Substitutions in an antibody Fv against homoserine dehydrogenase

The antibody covered a patch of helices and loops on the NAD binding domain of homoserine dehydrogenase from Desulfovibrionaceae, where nonpolar side chains lay among charged and polar ones. All structures and binding outcomes here were computed predictions, not laboratory measurements.

Target sequence: MENHNIAIVGLGRIGTSFLEKTLTDDCVMKVKAVCELYDTKGKRMAEESNIQVVELSEIVGLGVKLDVIFDLTGDDNVSRMLRSKLEESGNTYTQVAQNRLARLVWALIADDEYLPDVRKSKSQVYADMLLSGQK

Starting Fv: VH: QVELVQSGAEVKKPGESLKISCKGSGYNIGILFFGWVRQAPGKGLEWMGIISPFFDVIRYSPSFQGQVTISADKSISTAYLQWSSLKASDTAMYYCATTESEFSPFDYWGQGTLVTVSS VL: DIALTQPASVSGSPGQSITISCTGTSSEIGPYNDVSWYQQHPGKAPKLMIYDDSKRPSGVSNRFSGSKSGNTASLTISGLQAEDEADYYCSSWSSSSKQGVFGGGTKLTVL

Here is the predicted structure of the unmutated complex.
Amino acid sequence: MENHNIAIVGLGRIGTSFLEKTLTDDCVMKVKAVCELYDTKGKRMAEESNIQVVELSEIVGLGVKLDVIFDLTGDDNVSRMLRSKLEESGNTYTQVAQNRLARLVWALIADDEYLPDVRKSKSQVYADMLLSGQK
Amino acid sequence: QVELVQSGAEVKKPGESLKISCKGSGYNIGILFFGWVRQAPGKGLEWMGIISPFFDVIRYSPSFQGQVTISADKSISTAYLQWSSLKASDTAMYYCATTESEFSPFDYWGQGTLVTVSS
Amino acid sequence: DIALTQPASVSGSPGQSITISCTGTSSEIGPYNDVSWYQQHPGKAPKLMIYDDSKRPSGVSNRFSGSKSGNTASLTISGLQAEDEADYYCSSWSSSSKQGVFGGGTKLTVL
């Protein structure tokens, strides 16, 4: 099974849940670094797991070692800056995934055997539940 | 191919200042990190710090923070290591090296600059 | 101080295999710390032999292999040759001290 190197930007409510899910032995996503400004549960979880907690510029500095950067801050300026810096470096490999794509990924990695009805996005359903604090 | 050429050997007295250089050339050199590694005579390798002017990253080993200055000139792809006041214990070989990221290994190395500090 | 512990020396005869160990805490060697190995001949700059725990750069002989288990990384050199006589350093990133670190080095003697 191929593993994918990721970074997580923002370890608030959603980002902490996302990080926690990736720490299972069978997760194909390997967290190489995280960025969080505040003292959150997710930040402490990363530190306890010996995952590097770095500045935002240092995330981009990881270069092609990262497959995907998950921007879970909810601030469009963060994703815009990440994409701008990747472009300036000539990196066409690393992808920036914002909240909408991250919610889709969450829906696929949650323990749910069935997808919602085709007319209702599974990622929207599970993201709404996550944002409301429901499990 | 990346190449790193360092400035020549230096013989100095305690208290003198010194700035040594490492000029890079080759593919992707402009977006790489420059690192500095010290090796005292007969001793092992010591990680001193890294700099990327492209990513605006600079990091020092705690052991070298405040003891040296790492800088770079992006326009000429050159990194520098500088002392304001040399000590006899600064006698060592100083290597520059490059890496793709802050956490990646050094894949290209300069030839080294021997700095000798004695009265 | 040195955060990664290596044996000071190892020796072997031509054609044999040897293993050099590198041990740290979980802050230096663990599931999230990539280990690299460098070879240094006297008077020469170090050369990268292994990165990302077990990968070889282009041009490095497949006689060199790396592995990691728990908090210990290992460099194995098979089919020892006289030119393998050198100093070997492991390296990783320390999450606790937020810096790159090198092991103390291992002198390999080929008898």

HC and LC mark residues of the antibody's heavy and light chains, and unmarked residues belong to the target. Each chain is numbered sequentially. Every variant was compared with the reference, the best design up to that point.

1. HC Ser101Asp, in CDR-H3, was predicted to weaken binding severely. The serine had rested against target Leu62, whereas the variant could not be placed reliably. A carboxylate was probably costly to bury beside this nonpolar side chain.

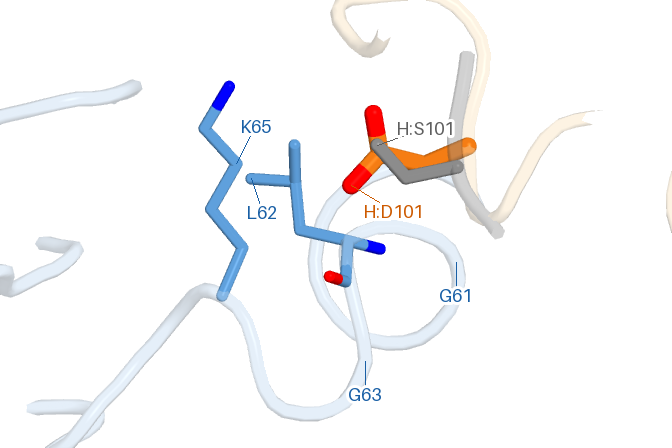
HC Ser101Asp overlaid on the reference pose, with the old side chain gray, the new one orange, and target Gly61, Leu62, Gly63 and Lys65 blue. Only one of the repeated predictions is pictured each time, with dashes for its possible hydrogen bonds; the text counts only contacts that most of the models share.

2. With HC Asp56Pro, in CDR-H2, predicted affinity fell sharply. The aspartate had only grazed target Ser57 and Lys85, yet no dependable binding mode remained. Proline restricts the backbone and may have distorted a loop whose neighboring residues lay against the target.

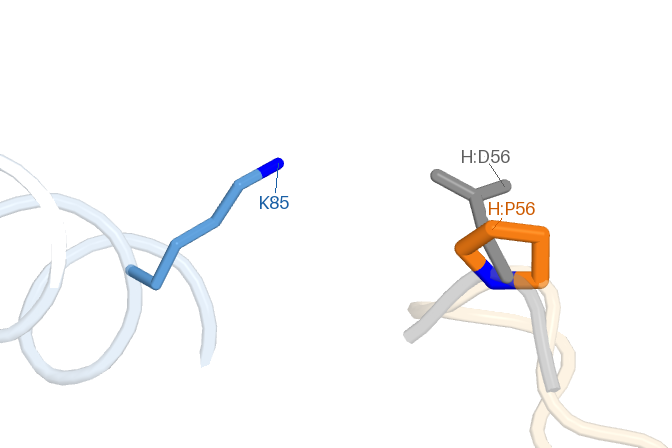
HC Asp56Pro near target Lys85.

3. HC Phe103Met/LC Pro31Arg was expected to enhance affinity and became the reference. In CDR-H3, methionine kept the phenylalanine's contact with target Leu62 but gave up Gln52 and Val54. In CDR-L1, where proline had made no lasting contact, arginine hydrogen-bonded to the backbone of Ser49 and Asn50. Adjacent LC Tyr32 also gained a bond to the Val31 backbone. These bonds plausibly helped, although neither substitution was tested alone.

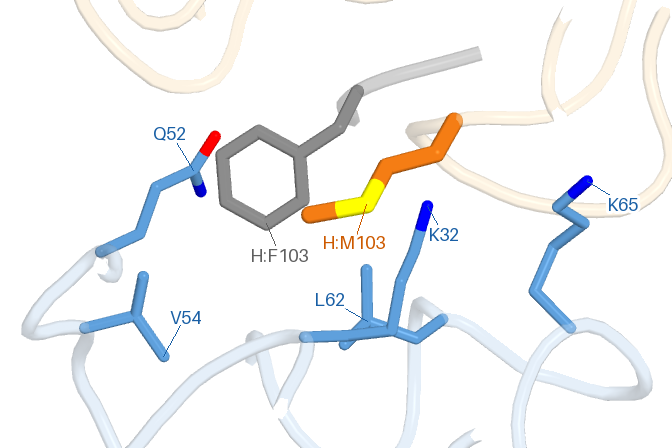
HC Phe103Met among target Lys32, Gln52, Val54, Leu62 and Lys65.

4. HC Phe55Leu/LC Ser96Leu was predicted to destabilize the complex greatly, leaving its arrangement uncertain. The CDR-H2 phenylalanine had covered target Val60, Gly61, Lys85 and Ser89, while the CDR-L3 serine had scarcely reached Asn50. Losing a broad ring over these helical residues seemed the likelier cause, but the two effects were not separated.

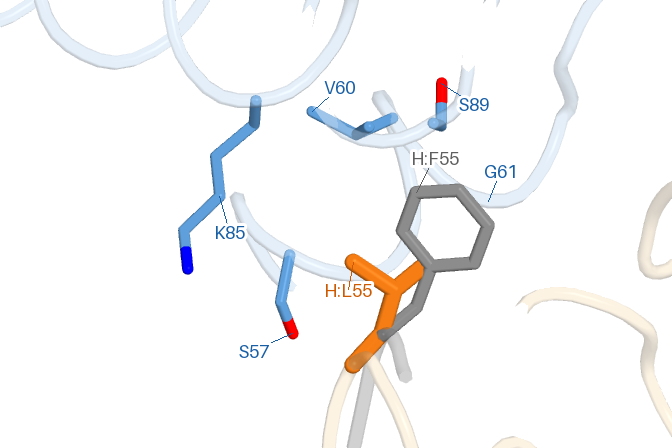
HC Phe55Leu with target Ser57, Val60, Gly61, Lys85 and Ser89.

5. For HC Leu32Thr/HC Arg59Asn, predicted affinity fell. The CDR-H1 leucine had touched target Ser89, and the CDR-H2 arginine had formed a salt bridge with Glu58. Neither shorter replacement held a steady contact, so lost packing, lost charge pairing or both could have been responsible.

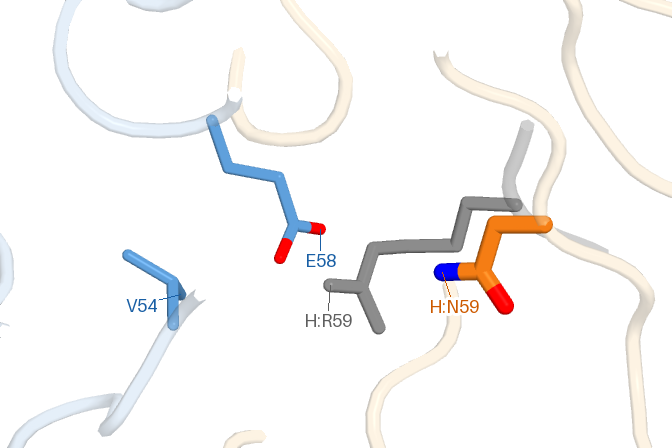
HC Arg59Asn near target Val54 and Glu58.

6. LC Ser95Asn, in CDR-L3, left predicted affinity essentially unchanged and was not retained. Asparagine preserved the hydrogen bond to the backbone of target Asn50 and added one to Gln52. The new bond may merely have repaid the cost of removing water from the polar groups.

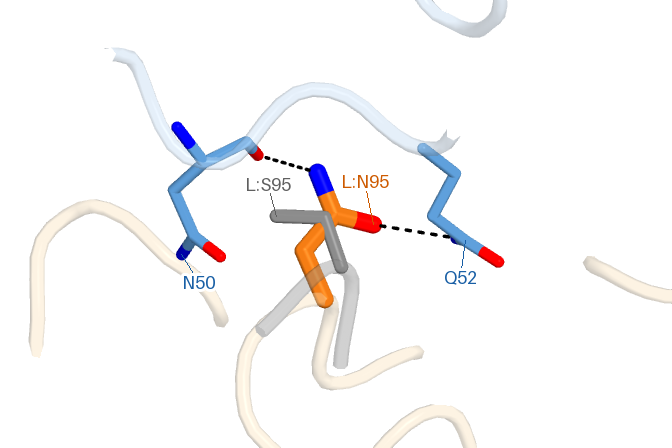
LC Ser95Asn beside target Asn50 and Gln52.

7. HC Glu102Leu, in CDR-H3, was predicted to strengthen binding and was carried forward. Glutamate had placed a negative charge near target Glu58. Leucine instead lay against Glu58 and Leu62 while preserving the main-chain hydrogen bond with Gly61. The gain probably came from exchanging repulsion for nonpolar packing.

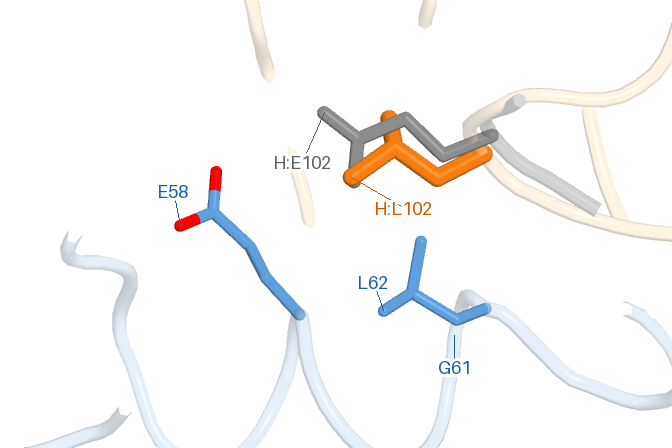
HC Glu102Leu with target Glu58, Gly61 and Leu62.

8. HC Asp56Glu made no appreciable difference to predicted affinity, and the reference stood. Aspartate had brushed target Ser57 and Lys135, and the longer glutamate settled against Lys135. That lysine ends the target sequence and may have been too mobile to offer much.

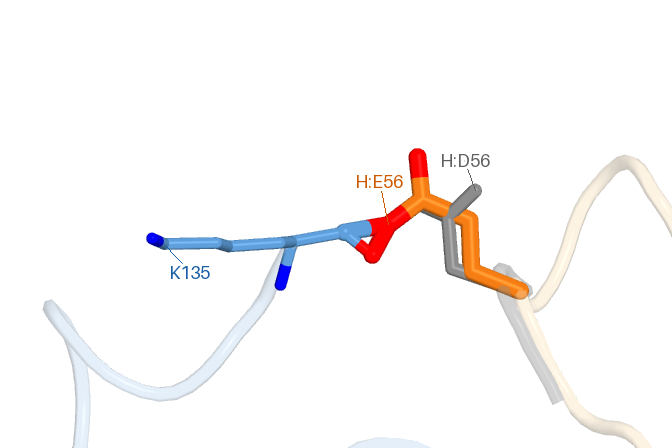
HC Asp56Glu beside target Lys135.

9. With HC Ile58Leu/LC Ser96Thr, predicted affinity rose, and both substitutions entered the reference. The CDR-H2 position went from a marginal contact with target Glu58 to no consistent contact. In CDR-L3, threonine packed against Asn50, which serine had hardly reached, and LC Ser95 gained contact with Gln52. The added methyl group may have improved the fit, though an indirect effect of the leucine remained possible.

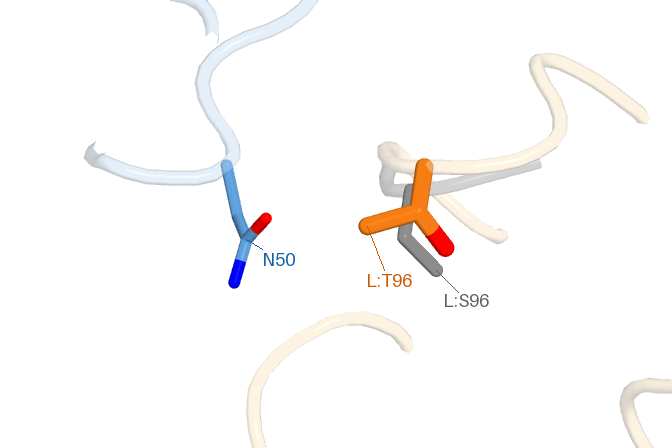
LC Ser96Thr beside target Asn50.

10. LC Tyr32Arg, in CDR-L1, was expected to reduce affinity. Arginine kept the hydrogen bond to the backbone of target Val31, bonded through its own backbone to Lys32 and touched Ile51. However, the ring's packing against Val31 and Lys32 disappeared, as did the bond from LC Arg31 to Ser49. A neutral aromatic face apparently suited this lysine-bearing site better than another positive charge.

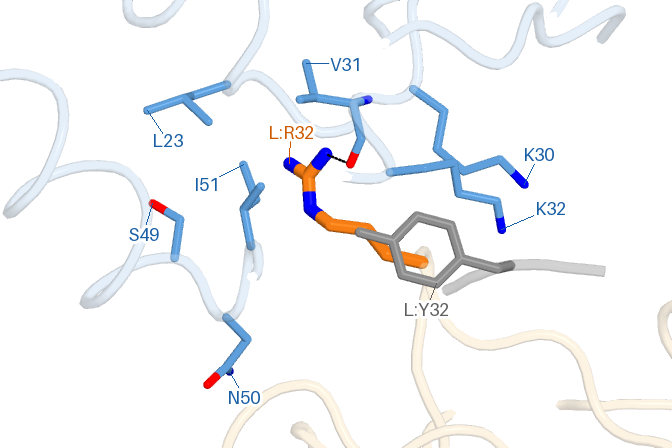
LC Tyr32Arg among target residues including Val31, Lys32, Ser49 and Ile51.

11. HC Phe54Gln/HC Ser101Thr was predicted to destabilize the complex. The CDR-H2 phenylalanine had lain along target Lys85, Glu88 and Ser89, a helical face that glutamine only skimmed. Threonine touched Leu62, Gly63 and Lys65 but lacked the serine's hydrogen bond to the Leu62 backbone. Either loss could have explained the result.

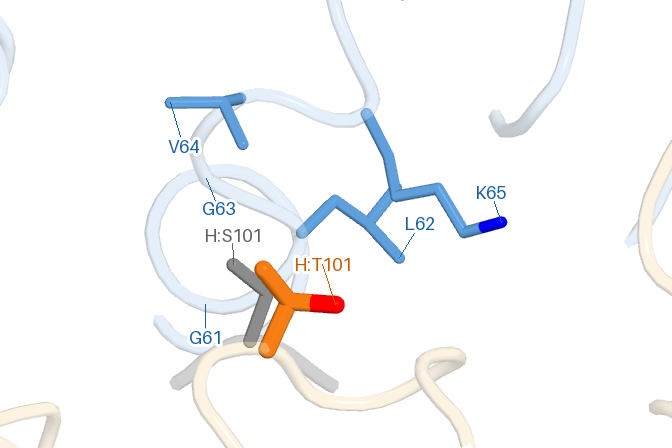
HC Ser101Thr beside target Gly61 through Lys65.

12. HC Phe33Tyr/HC Arg59Ser lowered predicted affinity. In CDR-H1, tyrosine stayed against target Gly61 and added a hydrogen bond to its backbone, while serine gave up the salt bridge to Glu58. Both variants lacking HC Arg59 thus fared worse, suggesting that the charge pair mattered, although each carried a second substitution.

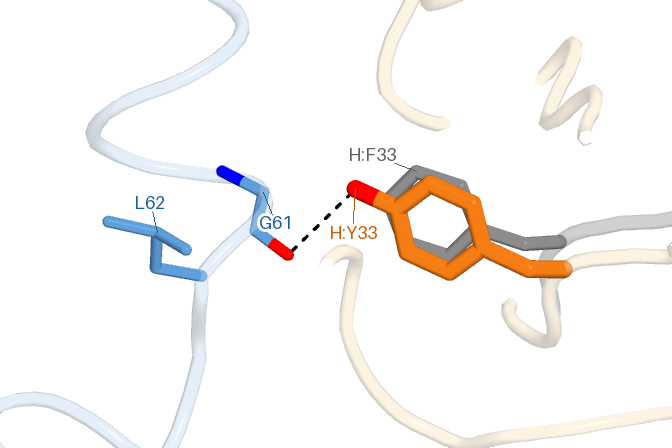
HC Phe33Tyr near target Gly61 and Leu62.

13. HC Ser101Val/LC Arg31Pro was predicted to weaken binding. Valine contacted target Leu62 and Lys65 but had no hydroxyl to bond with the Leu62 backbone. Restoring proline removed the arginine's bonds to Ser49 and Asn50, leaving a main-chain bond to Lys30 instead. Both chains therefore lost polar anchors, and both losses may have contributed.

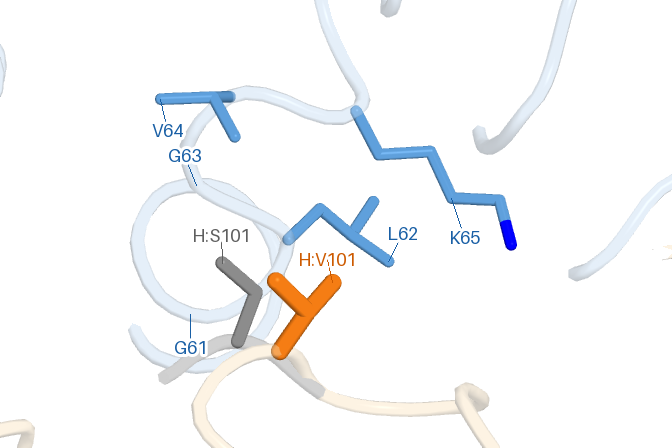
HC Ser101Val beside target Gly61 through Lys65.

14. For HC Ser101Ala/LC Tyr32Asn, predicted affinity dropped. Alanine still touched target Leu62, but without the hydrogen bond. Asparagine bonded to the Ser49 backbone in place of the tyrosine's contacts with Val31 and Lys32. Since alanine is small, crowding seemed a less likely explanation than the missing serine hydroxyl or tyrosine ring.

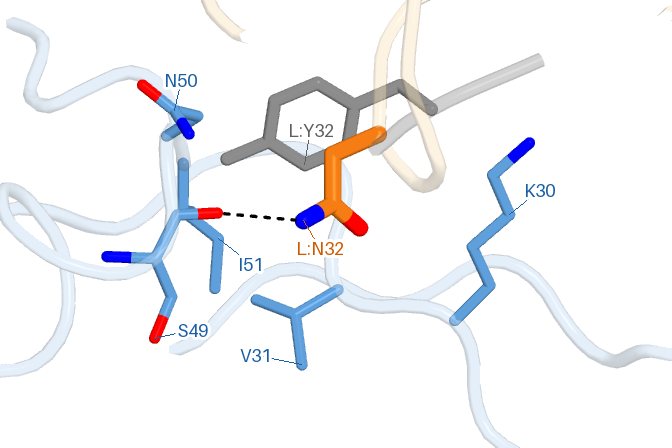
LC Tyr32Asn, with the reference overlaid on the variant's pose, near target Lys30, Val31, Ser49, Asn50 and Ile51.

15. HC Val57Tyr/LC Asp34Asn was expected to reduce affinity greatly. In CDR-H2, valine had touched target Ser57 and Glu58, whereas tyrosine packed against and hydrogen-bonded to Glu58. Nearby HC Phe54 and HC Phe55 lost contact with Lys85. In CDR-L1, neutral asparagine forfeited the salt bridges to Lys32 and Lys65. Lost charge pairing and displacement of CDR-H2 by the larger ring were both plausible causes.

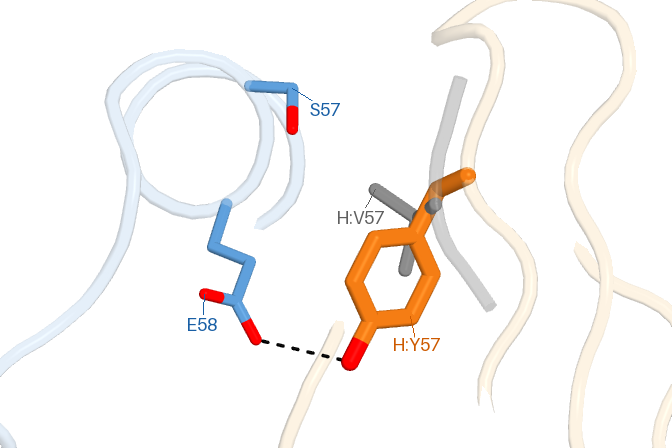
HC Val57Tyr beside target Ser57 and Glu58.

The best design overall was variant 9, which carried HC Ile58Leu/HC Glu102Leu/HC Phe103Met/LC Pro31Arg/LC Ser96Thr. Its predicted affinity was far above that of the starting Fv, and its interface was modelled with confidence.

Final Fv: VH: QVELVQSGAEVKKPGESLKISCKGSGYNIGILFFGWVRQAPGKGLEWMGIISPFFDVLRYSPSFQGQVTISADKSISTAYLQWSSLKASDTAMYYCATTESLMSPFDYWGQGTLVTVSS VL: DIALTQPASVSGSPGQSITISCTGTSSEIGRYNDVSWYQQHPGKAPKLMIYDDSKRPSGVSNRFSGSKSGNTASLTISGLQAEDEADYYCSSWSSTSKQGVFGGGTKLTVL

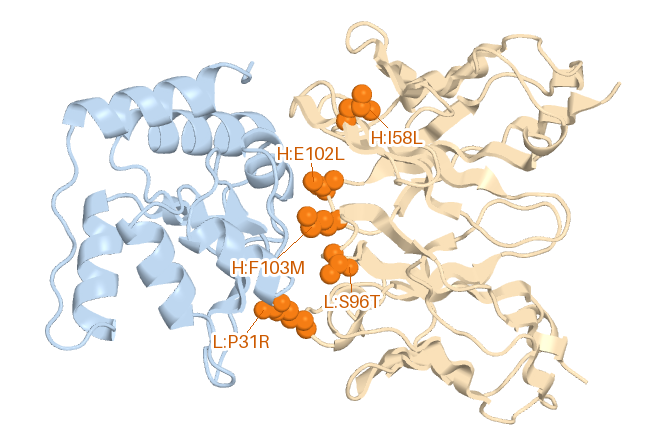
The final complex, with the target pale blue, the antibody pale orange and the side chains that differ from the start as orange spheres.

Against this target, the predictions favored nonpolar cover for the helices: aromatic HC Phe54 and HC Phe55 around Lys85 and Ser89, and HC Leu102 and HC Met103 against Leu62. They also favored complementary charges, with HC Arg59 facing Glu58 and LC Asp34 facing Lys32 and Lys65. The preferred design bonded to the target backbone through the small hydroxyl side chain of HC Ser101, the long LC Arg31 and the aromatic LC Tyr32, and it set LC Thr96 against Asn50. Several of these preferences rested on paired substitutions and remain inferences. The clearest features to avoid, each isolated by a single substitution, were an acidic side chain at HC 101 or HC 102, proline at HC 56 and arginine at LC 32.